# A Minibinder on a Bacterial Heme-Binding Protein: Side Chains at the Interface

The target is a heme-binding protein from bacteria, and the sequence shown may be only one domain of it. The surface covered by the binder is a patchwork. Two helices offer nonpolar side chains with some polar and acidic ones among them, a loop adds exposed backbone, and a second region, where a strand runs through a loop into another helix, is more polar and carries charge. The binder is a 65-residue helical minibinder. The binding effects described here are plausible, but they and the structures behind them are computed predictions, not measurements.

Target sequence: MKTKQVITLDDAKRVAAAARAEAAGNHWDVVIAIVDEGGHLKYFEREDAMIGSIEVAIAKAKSALLFRRPSKLWEDKVVAGNSGCLSMPGVLATEGGLPLIIGDDVVGAIGVSGVKSSEDGQVAAAGAKAL

Starting binder sequence: SRYPRFRTYQEFLAFFLQNLDSMSDRRMAEILRESPANREFFRQLARQQPVFERAWRELLRRIRQ

Folding the sequences together gives this model.
Amino acid sequence: MKTKQVITLDDAKRVAAAARAEAAGNHWDVVIAIVDEGGHLKYFEREDAMIGSIEVAIAKAKSALLFRRPSKLWEDKVVAGNSGCLSMPGVLATEGGLPLIIGDDVVGAIGVSGVKSSEDGQVAAAGAKAL
Amino acid sequence: SRYPRFRTYQEFLAFFLQNLDSMSDRRMAEILRESPANREFFRQLARQQPVFERAWRELLRRIRQ
């Protein structure tokens, strides 16, 4: 059997605080969702972002965890004319989801929604750096 | 301000996936109401990415009238 690191609530709070600071610095209202290594919601917060962004932020996090890759990967493929990935179970094809990584371990993922997809990605990256 | 009409699913996807999170419900409704093609493209996307249907279920119901 192997041991692995797992994200704690304190880790999720630190990641979320950095993401929130980035969004606040740009005057963006966003949803921030963080999932654990099993894809279960660990932390959630939202400003006055629109209701559609709630489910999208969570789905971005789950997609990034499931595929161990930024959700931007799928958006870039679709924008380039390769939309086949839209049919893959668990794919969410818009930027804003990032795996949270320690060493070789994906310990969770962050998902951000509420502004343009590139801006969602910027907020997510600021959060991920604080892990 | 503008109400884009998309000629292809690819044009719809390129616009929508980059901008969907920044659109208000009103803006989204206006885009979907603009043409039957826009609605069909969104339904095709929602079949492949069900979260978008769930997230905008009430909006979609209203525009079908």

Helix 1 of the binder does much of the work. Its Q10, L13 and L17 lie along target residues V78, V79 and L86, while D21 and S22 reach the polar region at S113, G114, V115 and K116. From helix 3 and the loop after it, binder residues L45, Q48 and Q49 meet L86 and the nearby loop. On helix 4, V51, F52 and R54 face target residues E55, V56 and L92. Each variant below is compared with the parent sequence, meaning the best-ranked design at that point.

1. The first swap is D21R, on helix 1 of the binder. D21R is likely a setback. In the parent sequence, D21 forms a salt bridge with target K60, hydrogen-bonds to S113 and packs against S113, G114 and V115, though it also sits near the like-charged D120. With R21 the model does not settle on a reliable placement, so the new contacts cannot be read. One plausible cost is that a positive charge gives up the attraction to K60. D21 stays.

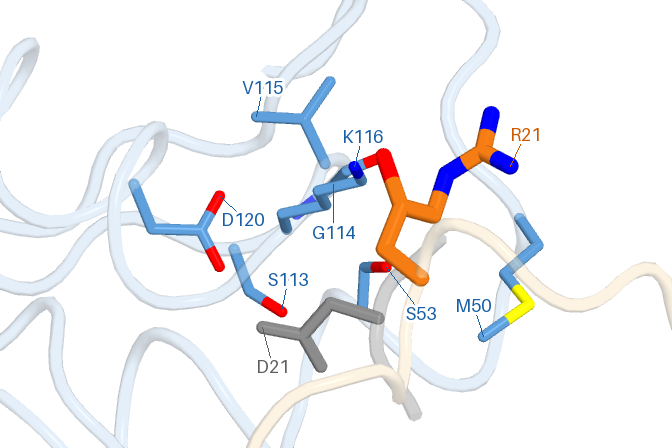
Close-up of D21R, with the old side chain in gray, the new one in orange and target residues including S113, G114, V115 and D120 in blue. Only one of the repeated predictions is pictured each time, with dashes for its possible hydrogen bonds; the text follows the consensus of the predictions, so the two can differ.

2. The next swap is D21S, at the same position. The D21S variant's affinity probably rises above that of the parent sequence. S21 gives up the salt bridge with target K60 and the packing on V115, but keeps its hydrogen bond to S113 and its contact with S113 and G114. Binder L17 also gains packing on A93. A likely reason is that a small, neutral, polar side chain keeps the useful hydrogen bond without placing a negative charge near D120. S21 joins the parent sequence.

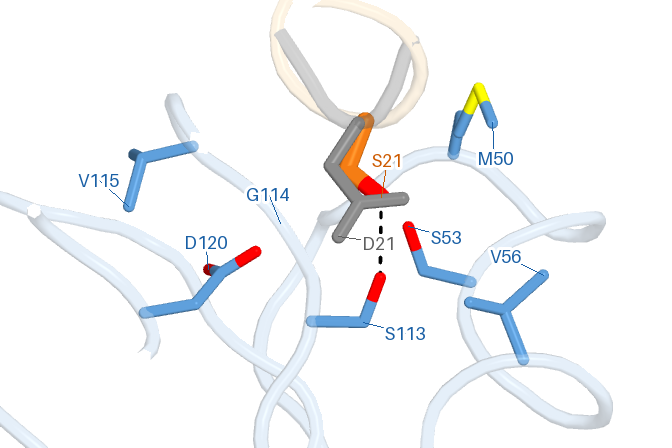
Close-up of D21S, with target residues including S113, G114, V115 and D120.

3. This variant pairs Q10A on helix 1 with A55G on helix 4. Per the model, the pair probably lowers affinity for the target. The side chain of Q10 hydrogen-bonds to the backbone of target V78 and V79, and A10 keeps no lasting contact. At position 55, packing on G52 shrinks to a marginal touch. Binder L20 also loses T94, and V51 loses A59. Alanine cannot replace the side-chain hydrogen bonds of Q10, which may be much of the cost, but the two swaps are not separated. The parent sequence is unchanged.

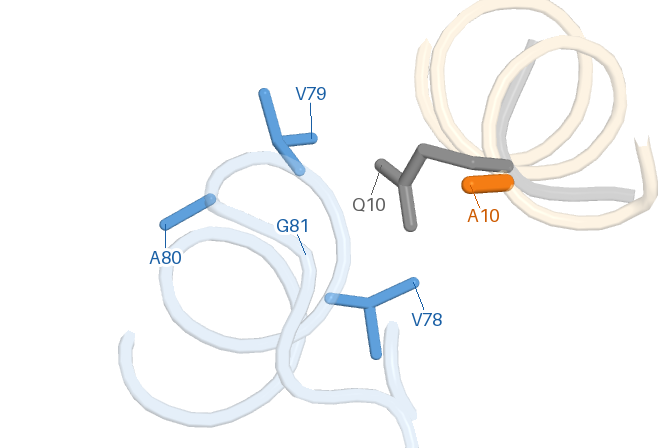
Close-up of Q10A, with target residues V78, V79, A80 and G81.

4. Here Q49E, in the loop before helix 4, comes with V51I, near the start of that helix. In the event of both swaps, affinity for the target will probably decrease sharply. In the parent sequence, Q49 hydrogen-bonds to the backbone of target L86, V91 and A93 and packs on L86, while V51 packs on E55, V56, A59 and L92. The model gives no dependable arrangement for the variant. Q49E puts a negative charge where a neutral side chain was bonding, a plausible penalty, but the share owed to V51I is unknown. Neither swap is kept.

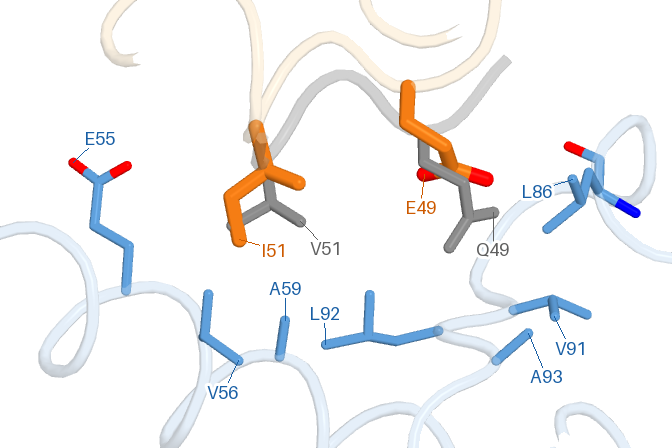
Close-up of V51I and Q49E, with target residues including E55, V56, L86, V91 and L92.

5. Three swaps arrive together: Q18L and S21G on helix 1, and M23Q in the loop that follows. In our computational screen, this variant was predicted to weaken binding severely. Q18 packs on target V79 and shares a backbone-to-backbone hydrogen bond with S117, S21 hydrogen-bonds to S113, and M23 lies only at the edge of M50. None of the new side chains is placed reliably. Glycine has no side chain with which to keep the S113 bond, which may contribute, though the trial cannot divide the loss among the three. The parent sequence keeps Q18, S21 and M23.

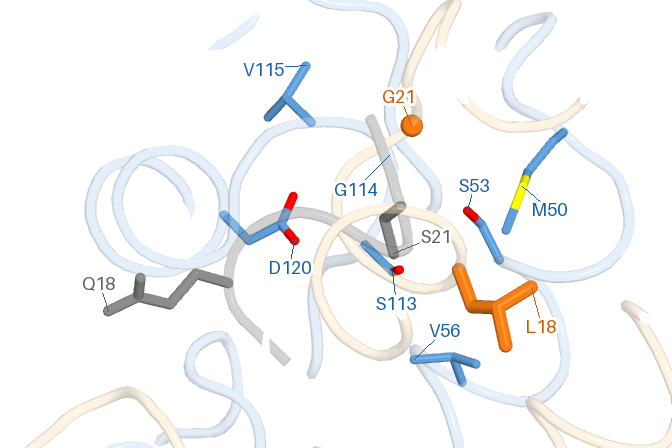
Close-up of S21G and Q18L, the variant laid onto the earlier design's pose, with target residues including S113, G114, V115 and D120.

6. The swap is D25F, on helix 2 of the binder. The D25F variant's predicted binding to the target underperforms the parent sequence. Both D25 and F25 sit at the fringe of target M50, so the larger aromatic side chain gains little there. Elsewhere, Q10 picks up packing on G81 and L20 loses T94. These small shifts do not clearly explain the result. D25 stays.

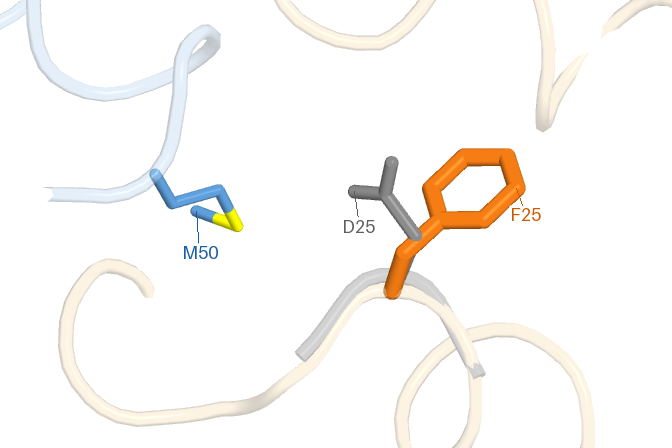
Close-up of D25F, with target residue M50.

7. This variant combines L13I and N19K on helix 1 with D25E on helix 2. The combination is likely a large setback. L13 packs on target V78 and L86, whereas N19 and D25 have only marginal contact, with K116 and M50 respectively. The model finds no trustworthy placement for the new side chains. N19K would bring a positive charge toward K116, which could add repulsion, but L13I disturbs a more substantial contact and the trial does not isolate either. All three swaps are dropped.

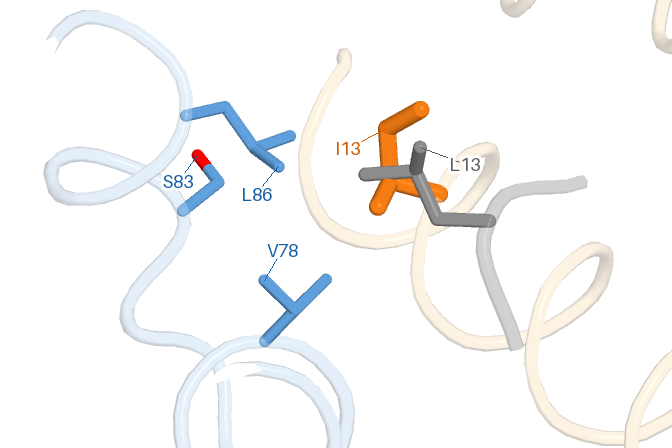
Close-up of L13I, with target residues V78, S83 and L86.

8. Two aspartates are introduced, S22D on helix 1 and L45D on helix 3. The S22D and L45D variant's affinity probably sinks far below that of the parent sequence. S22 packs on target V115 and K116, and L45 packs on L86. The variant's own contacts remain unresolved. A charged side chain is a poor match for nonpolar L86, so L45D is a reasonable suspect, though not a proven one. S22 and L45 remain.

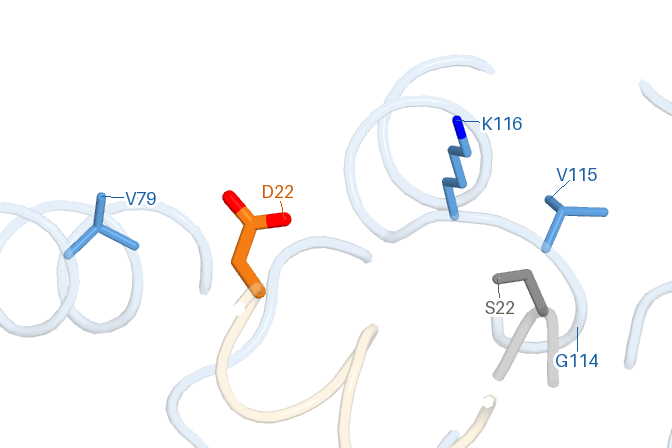
Close-up of S22D, the variant laid onto the earlier design's pose, with target residues V79, G114, V115 and K116.

9. The single swap V51A is on helix 4. Per the model, V51A probably lowers affinity for the target by a wide margin. V51 packs on target E55, V56, A59 and L92, while A51 keeps only V56. S21 gains a hydrogen bond to the backbone of V115, but L20 loses T94, L45 loses L86 and Q48 loses its hydrogen bond to S87. The smaller side chain probably leaves too much nonpolar surface uncovered. V51 stays.

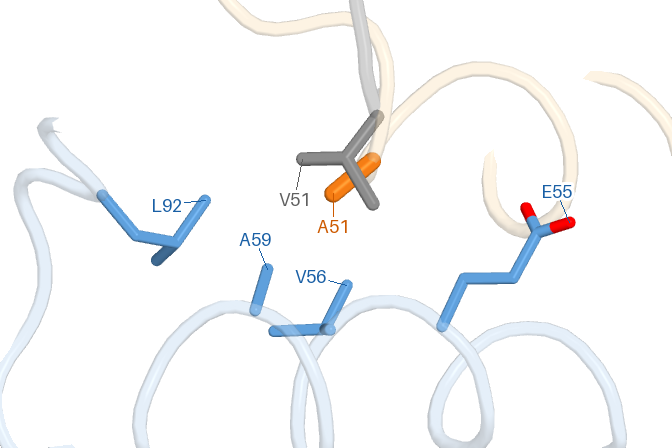
Close-up of V51A, with target residues E55, V56, A59 and L92.

10. Next, L20F on helix 1 is paired with Q48L on helix 3. In the event of both swaps, affinity for the target will probably increase. L20 packs on target V56 and T94, while F20 packs on V56 and M50. Q48 packs on L86 and hydrogen-bonds to S87, while L48 packs on both. V51 loses its contact with A59. More nonpolar surface facing M50, V56 and L86 may account for the gain, but the pair leaves the credit shared. F20 and L48 enter the parent sequence.

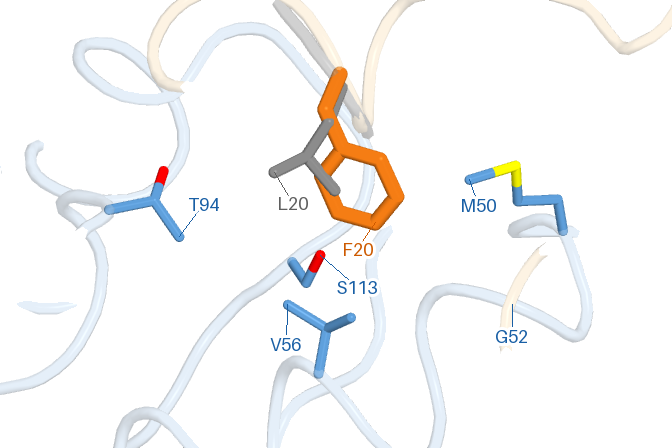
Close-up of L20F, with target residues M50, G52, V56, T94 and S113.

11. The swap is A55L, on helix 4. In our computational screen, A55L was predicted to leave binding about unchanged. A55 packs on target G52, and the bulkier L55 only grazes M50. Around it, S21 gains a hydrogen bond to the backbone of V115, M28 packs on M50 and V51 regains A59, while L48 loses S87. The extra size seems to find little to rest against, and the gains and losses may simply cancel. The parent sequence keeps A55.

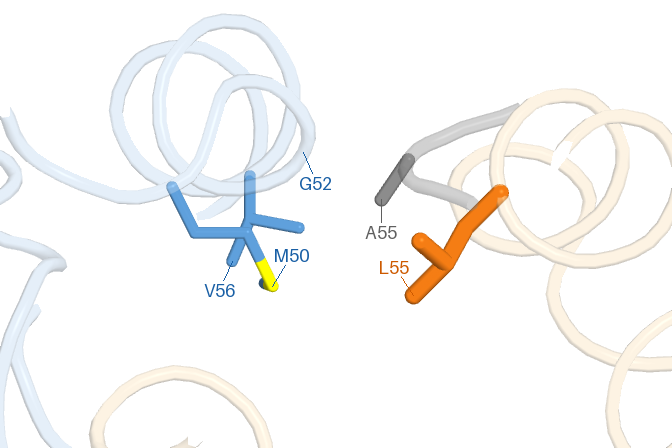
Close-up of A55L, with target residues M50, G52 and V56.

12. A55L returns, now with A14V and S22A on helix 1. The predicted binding of this triple variant to the target outperforms the parent sequence. A14 lies at the margin of target V79, and V14 packs against it. A22 keeps the packing S22 had on V115 and K116, while L55 holds no steady contact. Q18 gains a hydrogen bond to E75 and M28 packs on M50, but L48 loses S87 and Q49 loses its bond to the backbone of A93. The added nonpolar contact at V79 may help. A55L alone was about neutral, yet nothing here separates A14V from S22A. All three swaps are carried forward.

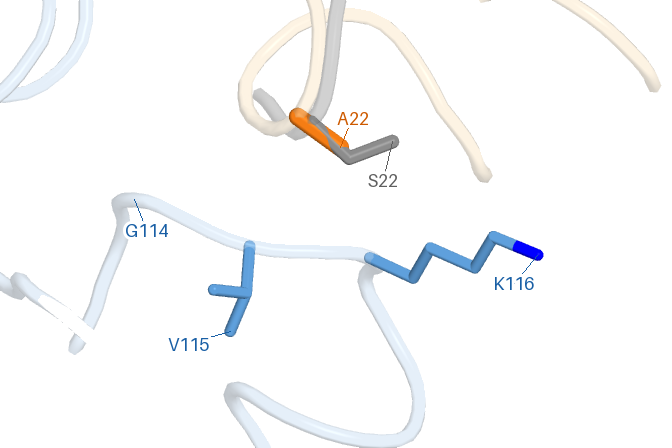
Close-up of S22A, with target residues G114, V115 and K116.

13. D25F is tried again, on the new parent sequence. This time D25F is likely a wash. D25 has only a marginal contact with target M50, while F25 packs on I51. That extra nonpolar contact brings no predicted gain. The same swap looked unfavorable in the earlier background, and the contacts do not say why the two results differ. D25 stays.

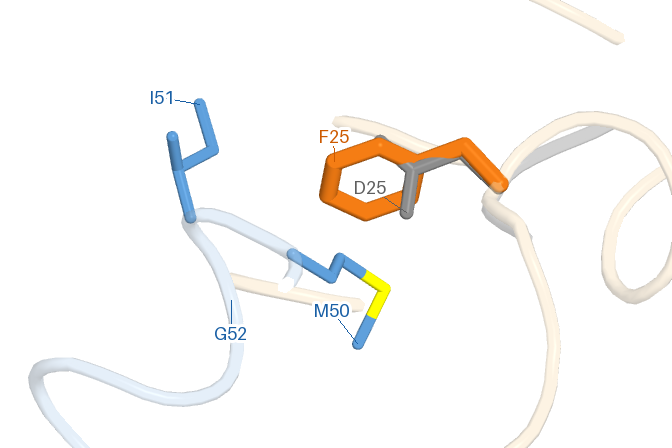
Close-up of D25F, with target residues M50, I51 and G52.

14. This variant pairs F20Y on helix 1 with F52V on helix 4. The F20Y and F52V variant's affinity probably sinks below that of the parent sequence. F20 packs on target M50 and V56, and Y20 keeps only V56. F52 packs on L92, and V52 has no lasting contact. Valine is smaller than phenylalanine and tyrosine is more polar, so both swaps plausibly weaken nonpolar packing, in unknown proportion. Both phenylalanines remain.

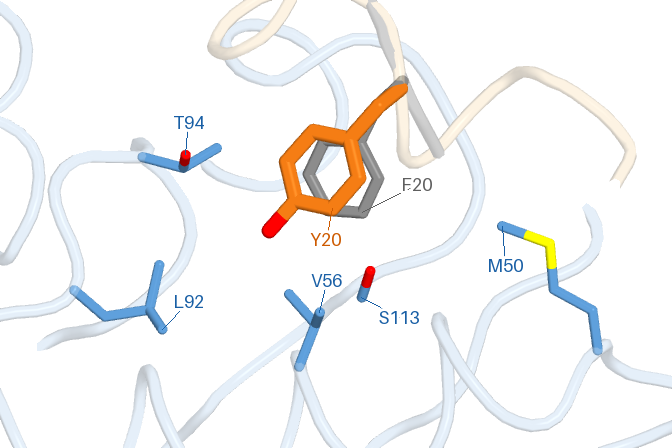
Close-up of F20Y, with target residues including M50, V56, L92 and T94.

15. Three swaps come together: L17Y on helix 1, L48V on helix 3 and Q49F in the following loop. Per the model, the trio probably lowers affinity for the target severely. L17 packs on target V78 and A93, and its backbone hydrogen-bonds to T94. L48 packs on L86, and Q49 bonds to the backbone of L86 and V91. No reliable arrangement emerges for the variant. Phenylalanine cannot make the side-chain hydrogen bonds of Q49, a likely part of the loss, but L17Y may matter as well. The parent sequence is unchanged.

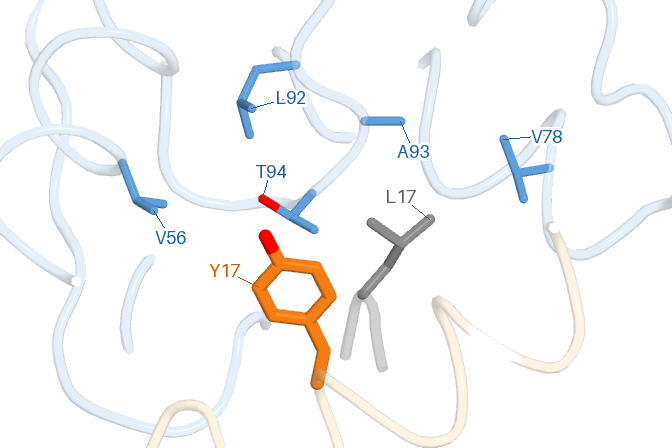
Close-up of L17Y, with target residues V56, V78, L92, A93 and T94.

16. The single swap L48A is on helix 3. In the event of L48A, affinity for the target will probably stay about where it is. Both L48 and the smaller A48 pack on target L86. Q49 gains packing on L92 and F52 gains V56, while L45 loses L86. Those gains may offset the lost bulk, which suggests that size at position 48 is not critical. L48 is retained.

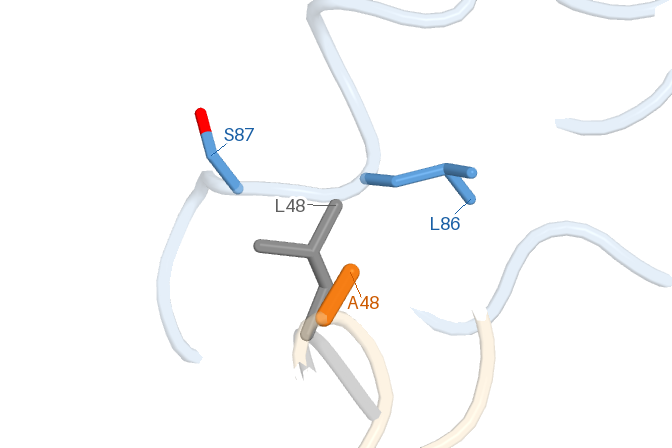
Close-up of L48A, with target residues L86 and S87.

17. The variant combines S21W and A22I on helix 1 with V51K on helix 4. In our computational screen, it was predicted to weaken binding drastically. S21 hydrogen-bonds to target S113, D120 and the backbone of V115, and packs on G114. A22 packs on V115 and K116, and V51 on E55 and V56. The model offers no dependable view of the replacements. Tryptophan is far larger than serine and lysine puts a charge where valine packs, so either could be costly, but the three effects are entangled. The parent sequence stands.

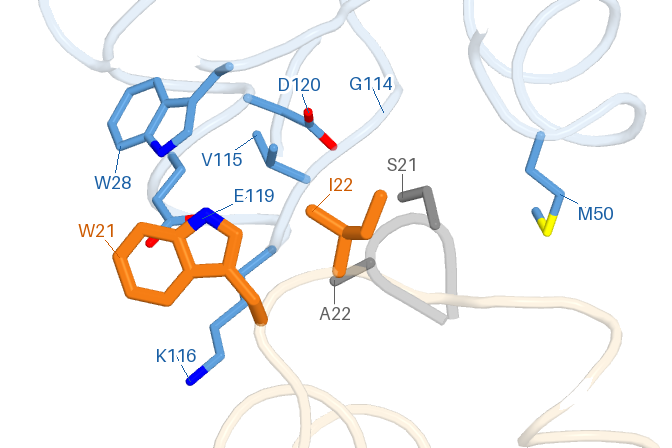
Close-up of S21W and A22I, the variant laid onto the earlier design's pose, with target residues including G114, V115, K116 and D120.

The best design overall is the triple variant from paragraph 12. It carries V14, F20, S21, A22, L48 and L55, and is predicted to bind far more strongly than the starting design.

Final binder sequence: SRYPRFRTYQEFLVFFLQNFSAMSDRRMAEILRESPANREFFRQLARLQPVFERLWRELLRRIRQ

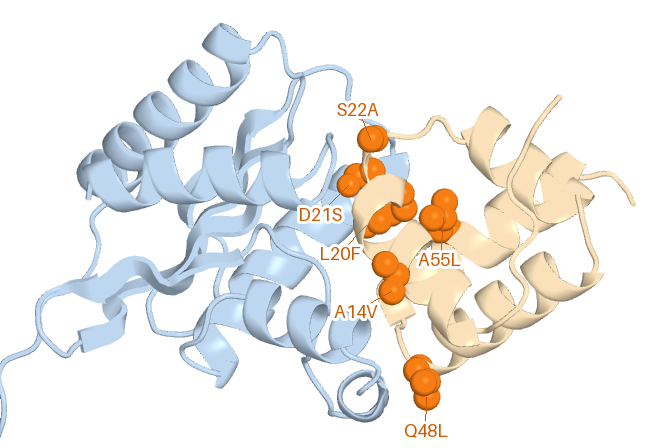
The whole final complex, with the target in pale blue, the binder in pale orange and the side chains that differ from the start as orange spheres.

What does this target want from a binder? The predictions favor a nonpolar face on helix 1. L13 and L17 sit against target V78, with L86 and A93 nearby, V14 covers V79, and F20 covers M50 and V56. The evidence for V14 and F20 comes from combined swaps, so their individual worth is unsettled.

On helix 4, V51 has the clearest support, since trimming it to alanine alone is predicted to be very costly. F52 against L92 and L45 against L86 also look worth keeping nonpolar, though each was tested only in company. Position 48 is more forgiving, as leucine and alanine score about alike.

Hydrogen bonding matters where the target shows its backbone. Glutamine suits position 10, facing V78 and V79, and position 49, facing L86 and V91. Their replacements came with other swaps, so this advice is probable, not settled. Position 21, near S113 and D120, favors a small, neutral, polar side chain: serine is predicted to beat aspartate, and arginine to do worse than aspartate. Next to it, alanine fits position 22 against V115 and K116, with the same caution about combined swaps.

What should be avoided? The predictions speak against shrinking V51 and against arginine at position 21. They also give reason for caution about charge against L86 and about bulk at positions 21 and 22. Finally, extra size at the edge of the interface earns little by itself: leucine at position 55 and phenylalanine at position 25 brought no predicted gain when tried alone.